Engineer: The target is a C-type cytochrome from a Gammaproteobacteria bacterium: MAKKEPAPAAQPEPAPVAAPATAQPAGGGAELFVSKACSSCHGADANTPLMPAYPKLAGQNSQYLAQQMRDIKSGARNHGQTMVMKGVIAGVSDDEIQAIADWLGTL

The starting antibody Fv, numbered sequentially along each chain, is: VH: QVQLVESGGVVVQPGGSLRLSCAASGFTFDDDVMHWVRQAPGKGLEWVSLIMDILDYIHYSDSVKGRFTISRDNSKNSLYLQMNSLRTEDTALYYCAKIDPLRFAYFYLDAWGQGTLVTVSS VL: QSVLTQPPSASGTPGQRVTISCSGSSANIRYYFVNWYQHLPGTAPKLLIYSNNKRPSGVPDRFSGSKSGTSASLAISGLQSEDEADYYCAALERGEYHVFGGGTKLTVL

Predicted starting complex, target first:
Amino acid sequence: MAKKEPAPAAQPEPAPVAAPATAQPAGGGAELFVSKACSSCHGADANTPLMPAYPKLAGQNSQYLAQQMRDIKSGARNHGQTMVMKGVIAGVSDDEIQAIADWLGTL
Amino acid sequence: QVQLVESGGVVVQPGGSLRLSCAASGFTFDDDVMHWVRQAPGKGLEWVSLIMDILDYIHYSDSVKGRFTISRDNSKNSLYLQMNSLRTEDTALYYCAKIDPLRFAYFYLDAWGQGTLVTVSS
Amino acid sequence: QSVLTQPPSASGTPGQRVTISCSGSSANIRYYFVNWYQHLPGTAPKLLIYSNNKRPSGVPDRFSGSKSGTSASLAISGLQSEDEADYYCAALERGEYHVFGGGTKLTVL
């Protein structure tokens, strides 16, 4: 069936929120989302994408998100809209991708 | 070597218009995210605008939105800033700057020009 | 007025260590990367530190960056006369995209 785009960019103001407690199991997905620069384009809450035309990442299926990230990293998804994210995801290991995706799925 | 050379800065009256240019060399201009940053006299740096062809994306600071238009001509390796409805607070040294698209998410500028001075005064 | 607060000036003597602070908020430094620029008047600004603590090629290792909570710091060890310059922190702030600190003029005594 049609794949969901990982996330379009959005233009909301950054959320001036307290860091979410790392109440989730060990894996560090929330911390990795920030340290790997995902938050720059998707917002610290994963709910404020850089471009408003794209869906938010928060709450999407973990397996789907992990596969989308892997496809961008490998080049299986390779068009202009993914090039910026490919630069980010290139430095993210497969285990780190899974940790980020698992955290995103809990939102 | 990466070089960015701005030009077009002059003295202009409030309400006037001016177009700045930035000539680029030493990198793949078409792919790079191009920015304008300015520095008012005695003040710090202020980001103005960016353009990224890869995402078909342009963004402006609130201070210039609706008055300034960023554009580029890839065949001439040139970046432009059209400034309309100029105000005295637009007086500044205007820098051209850039980052490659693979590093855009890190929000830094790895090369800058030396700037062109715009003075808006009566 | 800058949303990132830096001291307007700093000073040190050759060989000393100097730090320059950058105070922000949850809208910027807490969740987004901090970068530092060196600006010698009359020249182009130069990227000094990116992604909180990384140095571009050609920047000496006596320059270092750090970040804790909503604050960042640039440290310059083994201070040299050529380090006399203006220093700016910068970060993403959503809604503005890029914000710069007000700048710190470093004087080498």
């Amino acid at each position: 069936m049609a794949k969901k785009e990982p996330a379009p960019a959005a233009q909301p103001e950054p959320a001036p929120v307290a860091a979410p407690a790392t109440a989730q199991p060990a894996g560090g997905g929330a911390e990795l989302f920030v340290s790997k620069a995902c938050s720059s384009c998707h917002g610290a809450d994963a709910n404020t994408p850089l471009m408003p035309a794209y869906p938010k990442l928060a709450g999407q299926n973990s397996q789907y998100l992990a596969q989308q990230m892997r496809d961008i990293k490998s080049g299986a998804r390779n068009h202009g809209q993914t090039m910026v994210m490919k630069g980010v995801i290139a430095g993210v290991s497969d285990d780190e991708i899974q940790a980020i995706a698992d955290w995103l799925g809990t939102l | 070597q990466v070089q960015l050379v701005e030009s077009g800065g002059v003295v202009v009256q409030p309400g006037g218009s001016l177009r700045l240019s930035c000539a680029a060399s030493g990198f793949t201009f078409d792919d790079d995210v191009m920015h304008w940053v300015r520095q008012a006299p005695g003040k710090g740096l202020e980001w103005v605008s960016l353009i990224m062809d890869i995402l078909d994306y342009i963004h402006y600071s609130d201070s210039v939105k609706g008055r300034f238009t960023i554009s580029r001509d890839n065949s001439k390796n040139s970046l432009y800033l059209q400034m309309n409805s100029l105000r005295t607070e637009d007086t500044a040294l205007y820098y051209c700057a850039k980052i490659d698209p693979l590093r855009f998410a890190y929000f830094y500028l790895d090369a800058w020009g030396q700037g062109t001075l715009v003075t808006v005064s009566s | 007025q800058s949303v990132l607060t830096q001291p307007p000036s700093a000073s040190g003597t050759p060989g000393q260590r100097v730090t320059i602070s950058c105070s922000g908020s949850s809208a910027n430094i807490r969740y987004y990367f901090v970068n530092w620029y060196q600006h010698l008047p009359g020249t182009a600004p130069k990227l000094l530190i990116y992604s909180n603590n990384k140095r571009p090629s050609g920047v000496p290792d006596r320059f270092s960056g750090s970040k804790s909570g909503t604050s960042a710091s640039l440290a310059i060890s083994g201070l040299q006369s050529e380090d006399e310059a203006d220093y700016y922190c910068a970060a993403l702030e959503r809604g503005e995209y890029h914000v710069f600190g007000g700048g710190t003029k470093l004087t080498v005594l």

Analyst: All structures and binding outcomes here are computed predictions, and none comes from an assay.

Engineer: What happens with VH Leu102→Ile and VL Phe33→Gln?

Analyst: The pair is expected to hurt badly, leaving no reliable pose. In the starting design, VH Leu102 in CDR-H3 rests against target Met83 and Gly87, while VL Phe33 in CDR-L1 covers target Ser35 and Ala37. Isoleucine branches nearer the backbone and glutamine is polar, so either could spoil a close nonpolar fit.

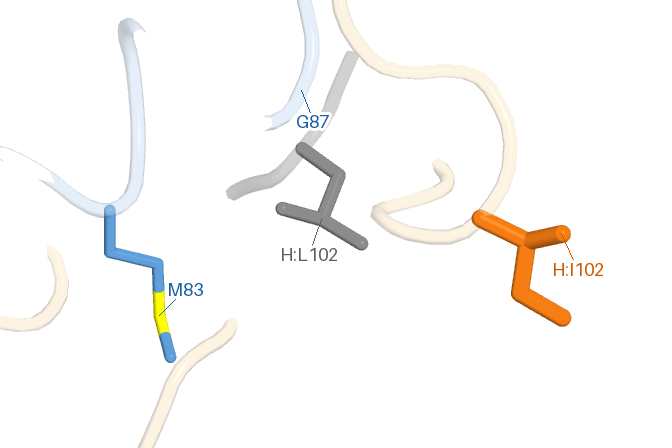
VH Leu102→Ile is overlaid on the starting pose near Met83 and Gly87, with the old side chain gray, the new one orange and target residues blue. Dashes in these pictures mark polar contacts in a single prediction; the text counts only contacts that most of the models share.

Engineer: And VL Phe33→Leu with VL Arg94→Glu?

Analyst: This variant is more likely to bind, by the model, and becomes the working design. VL Leu33 keeps the contacts with target Ser35 and Ala37. In CDR-L3, Arg94 hydrogen-bonds to the backbone of target Ser40 and Thr48, whereas Glu94 only grazes target Ala44. Lost bonds hardly explain a gain, but the pose also shifts, perhaps improving the overall fit.

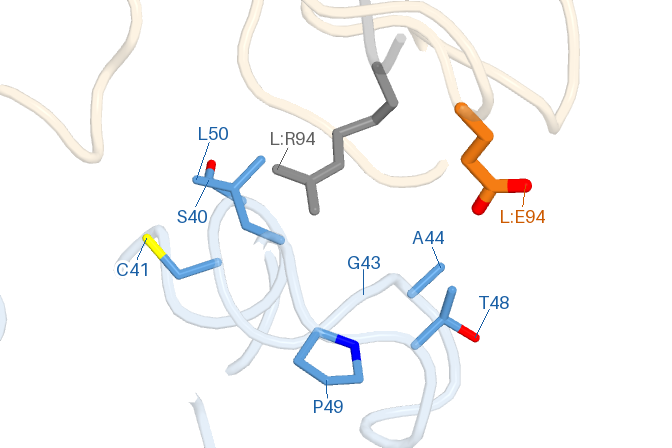
VL Arg94→Glu is shown near target Ser40, Ala44 and Thr48.

Engineer: How about VH Leu55→Gln and VH Pro101→Met?

Analyst: Together they are computed to be favorable, and both join the working design. In CDR-H2, Leu55 touches target Met51, Tyr54, Gln81 and Val84. Gln55 retains Met51 and Val84 and adds a hydrogen bond to the target's Gly80 backbone, which leucine's side chain cannot make. VH Met101 meets target Met83, as proline does. The bond may contribute, though the pose moves again and neither edit is isolated.

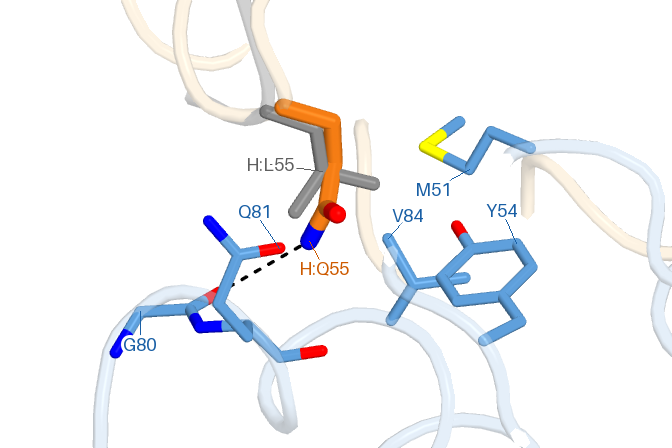
VH Leu55→Gln is shown among target Met51, Tyr54, Gly80, Gln81 and Val84.

Engineer: What about VL Tyr32→Asn with VL Leu33→Gln?

Analyst: Binding becomes far less likely, by the model, and no dependable pose emerges. VL Tyr32 lies against target Ser39 and Ser40 and hydrogen-bonds to the Ala44 backbone. Asparagine is probably too short to do both, while glutamine puts an amide beside target Ala37.

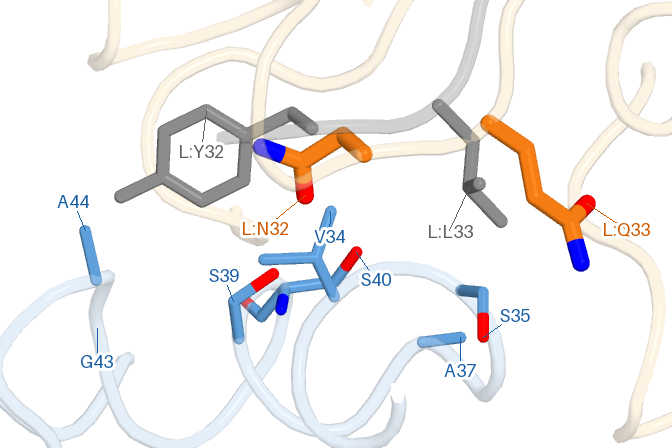
VL Tyr32→Asn and Leu33→Gln are overlaid on the earlier pose near target Ser35, Ala37, Ser39, Ser40 and Ala44.

Engineer: Suppose we take VL Tyr31→Arg and VL Leu92→Glu.

Analyst: That is computed to be strongly unfavorable, with no trustworthy placement. VL Tyr31 contacts target Ala44 and bonds through its own backbone to Ser39, while VL Leu92 sits against target Ser40. Both edits bring charge to neutral residues, where shedding water may be costly.

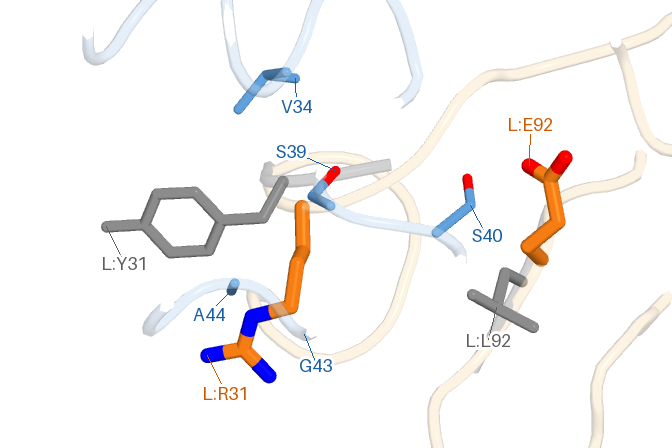
VL Tyr31→Arg and Leu92→Glu are overlaid on the earlier pose near target Ser39, Ser40 and Ala44.

Engineer: And VH Leu102→Met with VL Leu33→Phe?

Analyst: Expect these to hurt greatly, as the model cannot settle on a pose. VH Leu102 rests on target Gly87, and flexible methionine may fit there less snugly. Phenylalanine is the starting residue at VL 33, so it can fit beside target Ser35 and Ala37, though perhaps not after the pose shifts.

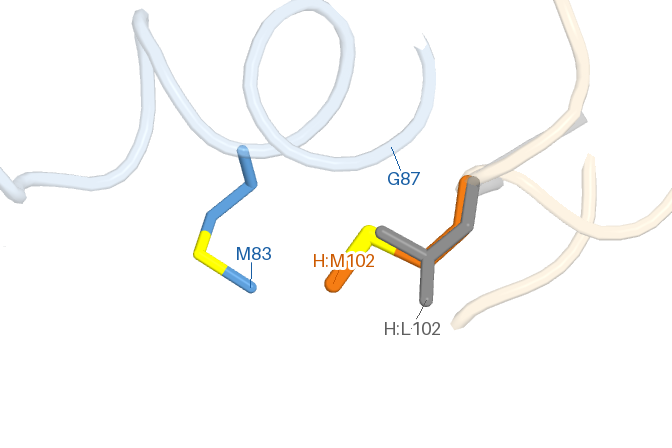
VH Leu102→Met is overlaid on the earlier pose near target Met83 and Gly87.

Engineer: What do VL Tyr31→Trp and VL Glu96→Gly do?

Analyst: They make binding much less likely, by the model, and the pose becomes uncertain. Tryptophan may be too bulky where tyrosine meets target Ala44. VL Glu96 has no consistent target contact, but glycine could loosen CDR-L3.

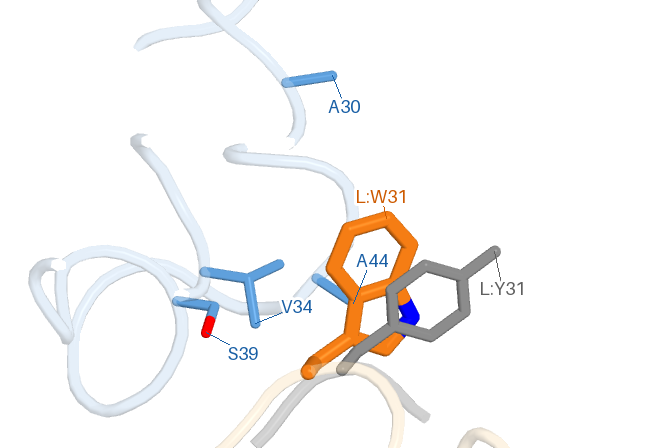
VL Tyr31→Trp is overlaid on the earlier pose near target Val34, Ser39 and Ala44.

Engineer: How does VH Phe104→Arg with VL Tyr32→Trp fare?

Analyst: It is computed to be highly unfavorable, without a credible pose. VH Phe104 nestles against target Leu50 and Val84, a greasy patch that should suit arginine poorly. VL Trp32 stays aromatic but lacks the hydroxyl that can bond to the target's Ala44 backbone.

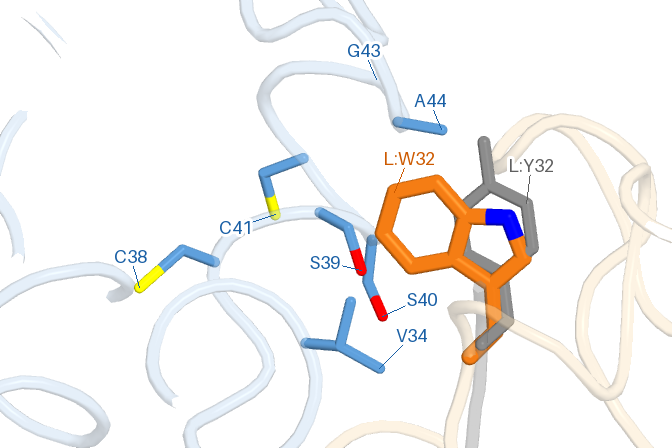
VL Tyr32→Trp is overlaid on the earlier pose near target Ser39, Ser40 and Ala44.

Engineer: Consider VH Ile54→Val and VL Leu33→Tyr.

Analyst: The combination is expected to hurt severely, and no firm pose remains. VH Ile54 has no stable contact in the working design, so suspicion falls more on VL Tyr33, which could crowd target Ser35 and Ala37.

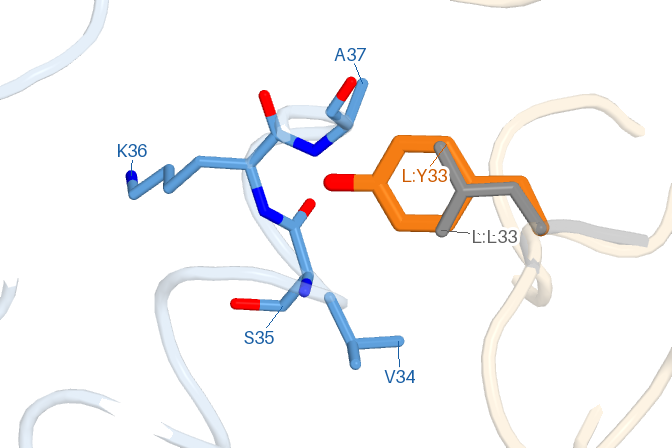
VL Leu33→Tyr is overlaid on the earlier pose near target Ser35, Lys36 and Ala37.

Engineer: What of VH Ala105→Gln with VL Tyr32→Arg?

Analyst: By the model, this variant is far less likely to bind and has no convincing pose. VH Ala105 bonds through its backbone to target Ser40, an approach that may leave little room for glutamine. VL Arg32 gives up the ring lying on target Ser39 and Ser40.

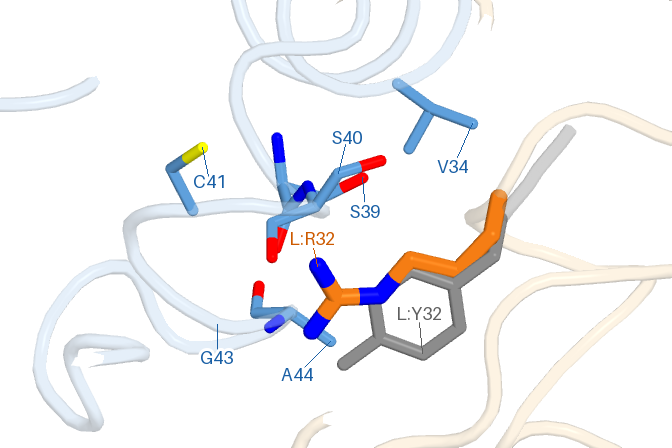
VL Tyr32→Arg is overlaid on the earlier pose near target Ser39, Ser40 and Ala44.

Engineer: And VH Leu102→His alongside VH Tyr106→Ile?

Analyst: These are computed to be very unfavorable, with the pose unresolved. Histidine brings a polar ring to target Gly87, and isoleucine may not reach target Ala37 as tyrosine does. Either could be responsible.

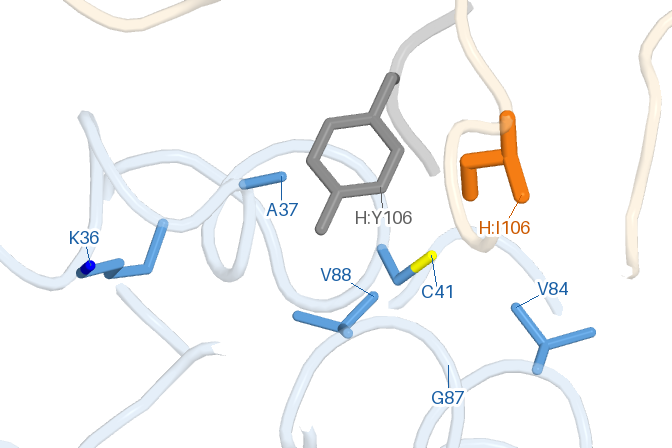
VH Tyr106→Ile is overlaid on the earlier pose near target Lys36, Ala37 and Val88.

Engineer: What happens with VH Phe107→Met and VL Tyr97→Phe?

Analyst: The pair is expected to help, and the working design takes both. VH Met107 preserves phenylalanine's contact with target Ser40. VL Tyr97 has no persistent contact by this stage, whereas Phe97 settles against target Leu50. Dropping the hydroxyl plausibly suits that hydrophobic neighbor, though the credit cannot be divided.

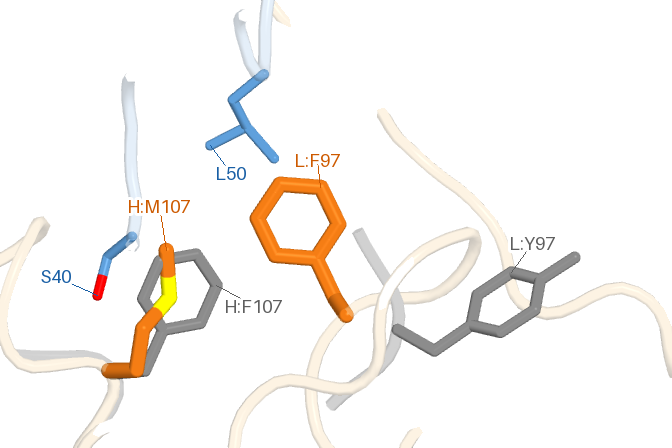
VH Phe107→Met and VL Tyr97→Phe are shown with target Ser40 and Leu50.

Engineer: How about VH Leu102→His with VL Leu33→Ile?

Analyst: This is less likely to bind, by the model. VH His102 merely brushes target Met83, Val84, Gly87 and Val88, in place of leucine's firm contact with Gly87. VL Ile33 keeps target Ala37 but loses Ser35. A new hydrogen bond from VH Gln55 to target Gln81 apparently cannot compensate.

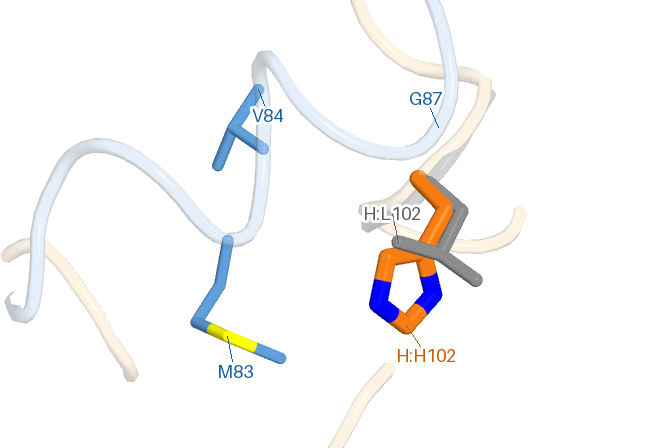
VH Leu102→His is shown near target Met83, Val84 and Gly87.

Engineer: And VH Ile54→Val with VL Tyr31→Phe?

Analyst: They are computed to be about neutral, so the working design stands. VL Phe31 keeps the backbone bond to target Ser39 and the contact with Ala44, suggesting the hydroxyl is dispensable. VH Val54 loses only a faint touch on target Gly80, and VH Gln55 slips off target Met51.

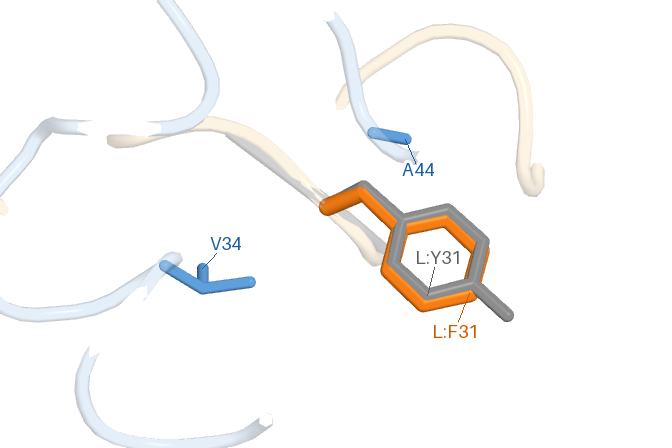
VL Tyr31→Phe is shown near target Val34 and Ala44.

Engineer: What about VH Tyr106→Gly and VL Tyr32→Gly?

Analyst: They are expected to hurt heavily, leaving no reliable pose. Glycine removes the VH ring on target Ala37 and the VL ring on target Ser39 and Ser40, along with the bond to Ala44. Both loops may also become floppier.

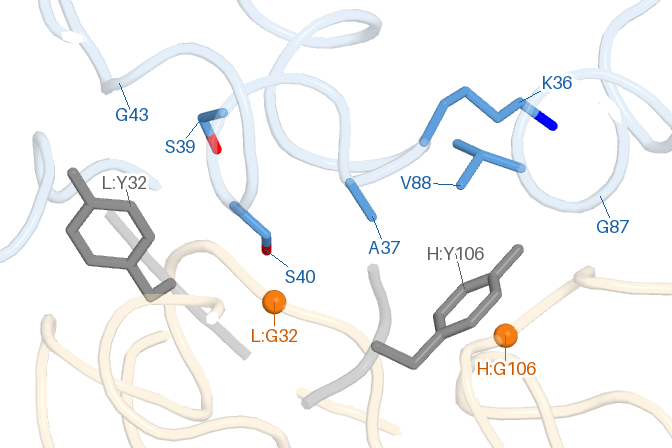
VH Tyr106→Gly and VL Tyr32→Gly are overlaid on the earlier pose near target Ala37, Ser39 and Ser40.

Engineer: And VL Tyr50→Leu with VL His98→Val?

Analyst: This variant is computed to be favorable and becomes the working design. Neither framework position 50 nor CDR-L3 position 98 holds a steady target contact before or after, so contacts do not explain the gain. An indirect effect on loop support is possible.

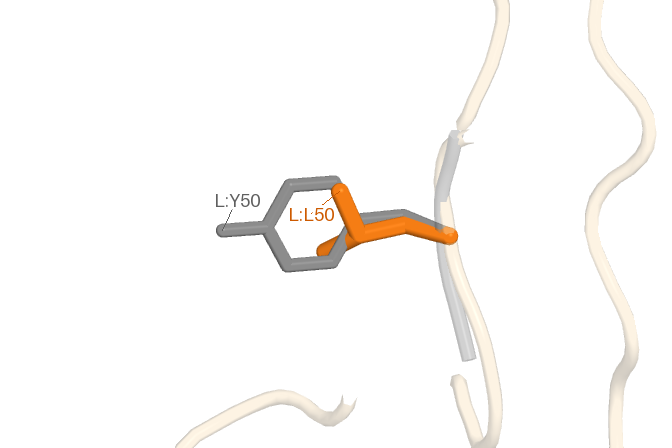
VL Tyr50→Leu is shown, with no target residue close enough to draw.

Engineer: Which design comes out best overall?

Analyst: That last variant, which is far more likely to bind than the start, by the model, and has a confidently predicted interface. It carries VH Gln55, Met101 and Met107, plus VL Leu33, Leu50, Glu94, Phe97 and Val98.

Its sequence is: VH: QVQLVESGGVVVQPGGSLRLSCAASGFTFDDDVMHWVRQAPGKGLEWVSLIMDIQDYIHYSDSVKGRFTISRDNSKNSLYLQMNSLRTEDTALYYCAKIDMLRFAYMYLDAWGQGTLVTVSS VL: QSVLTQPPSASGTPGQRVTISCSGSSANIRYYLVNWYQHLPGTAPKLLILSNNKRPSGVPDRFSGSKSGTSASLAISGLQSEDEADYYCAALEEGEFVVFGGGTKLTVL

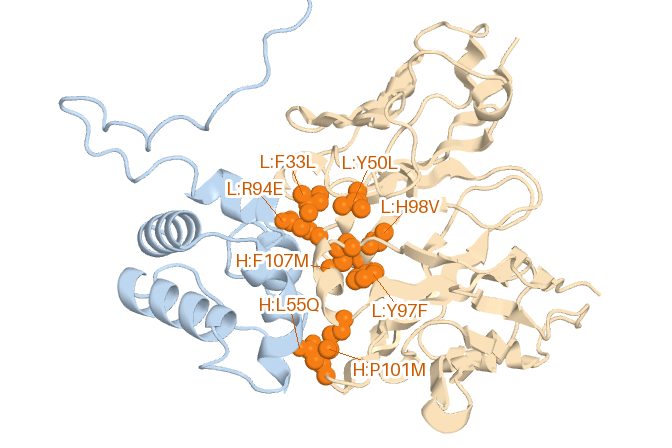
The final complex is shown with the target pale blue, the binder pale orange and side chains differing from the start as orange spheres.

Engineer: So what does this target want from a binder?

Analyst: The predictions favor uncharged, closely fitting side chains with well-placed hydrogen bonds. Around target Ser39, Ser40 and Ala44, they favor tyrosine at VL 32, tyrosine or phenylalanine at VL 31, VL Leu92, VH Met107 and a small VH Ala105. VL Leu33 and VH Tyr106 cover target Ala37.

On the hydrophobic side, VH Phe104 and VL Phe97 meet target Leu50, VH Tyr57 meets Met51, VH Met101 meets Met83 and VH Leu102 meets Gly87. VH Gln55 adds a polar anchor, bonding in the final design to target Tyr54 and the backbone of Gly80 and Gln81.

The predictions argue against replacing VL Tyr32, VH Leu102 or VH Tyr106, enlarging VL Leu33, or putting charge at VL 31, VL 92 or VH 104. Since every edit comes paired, these preferences for single positions remain inferences.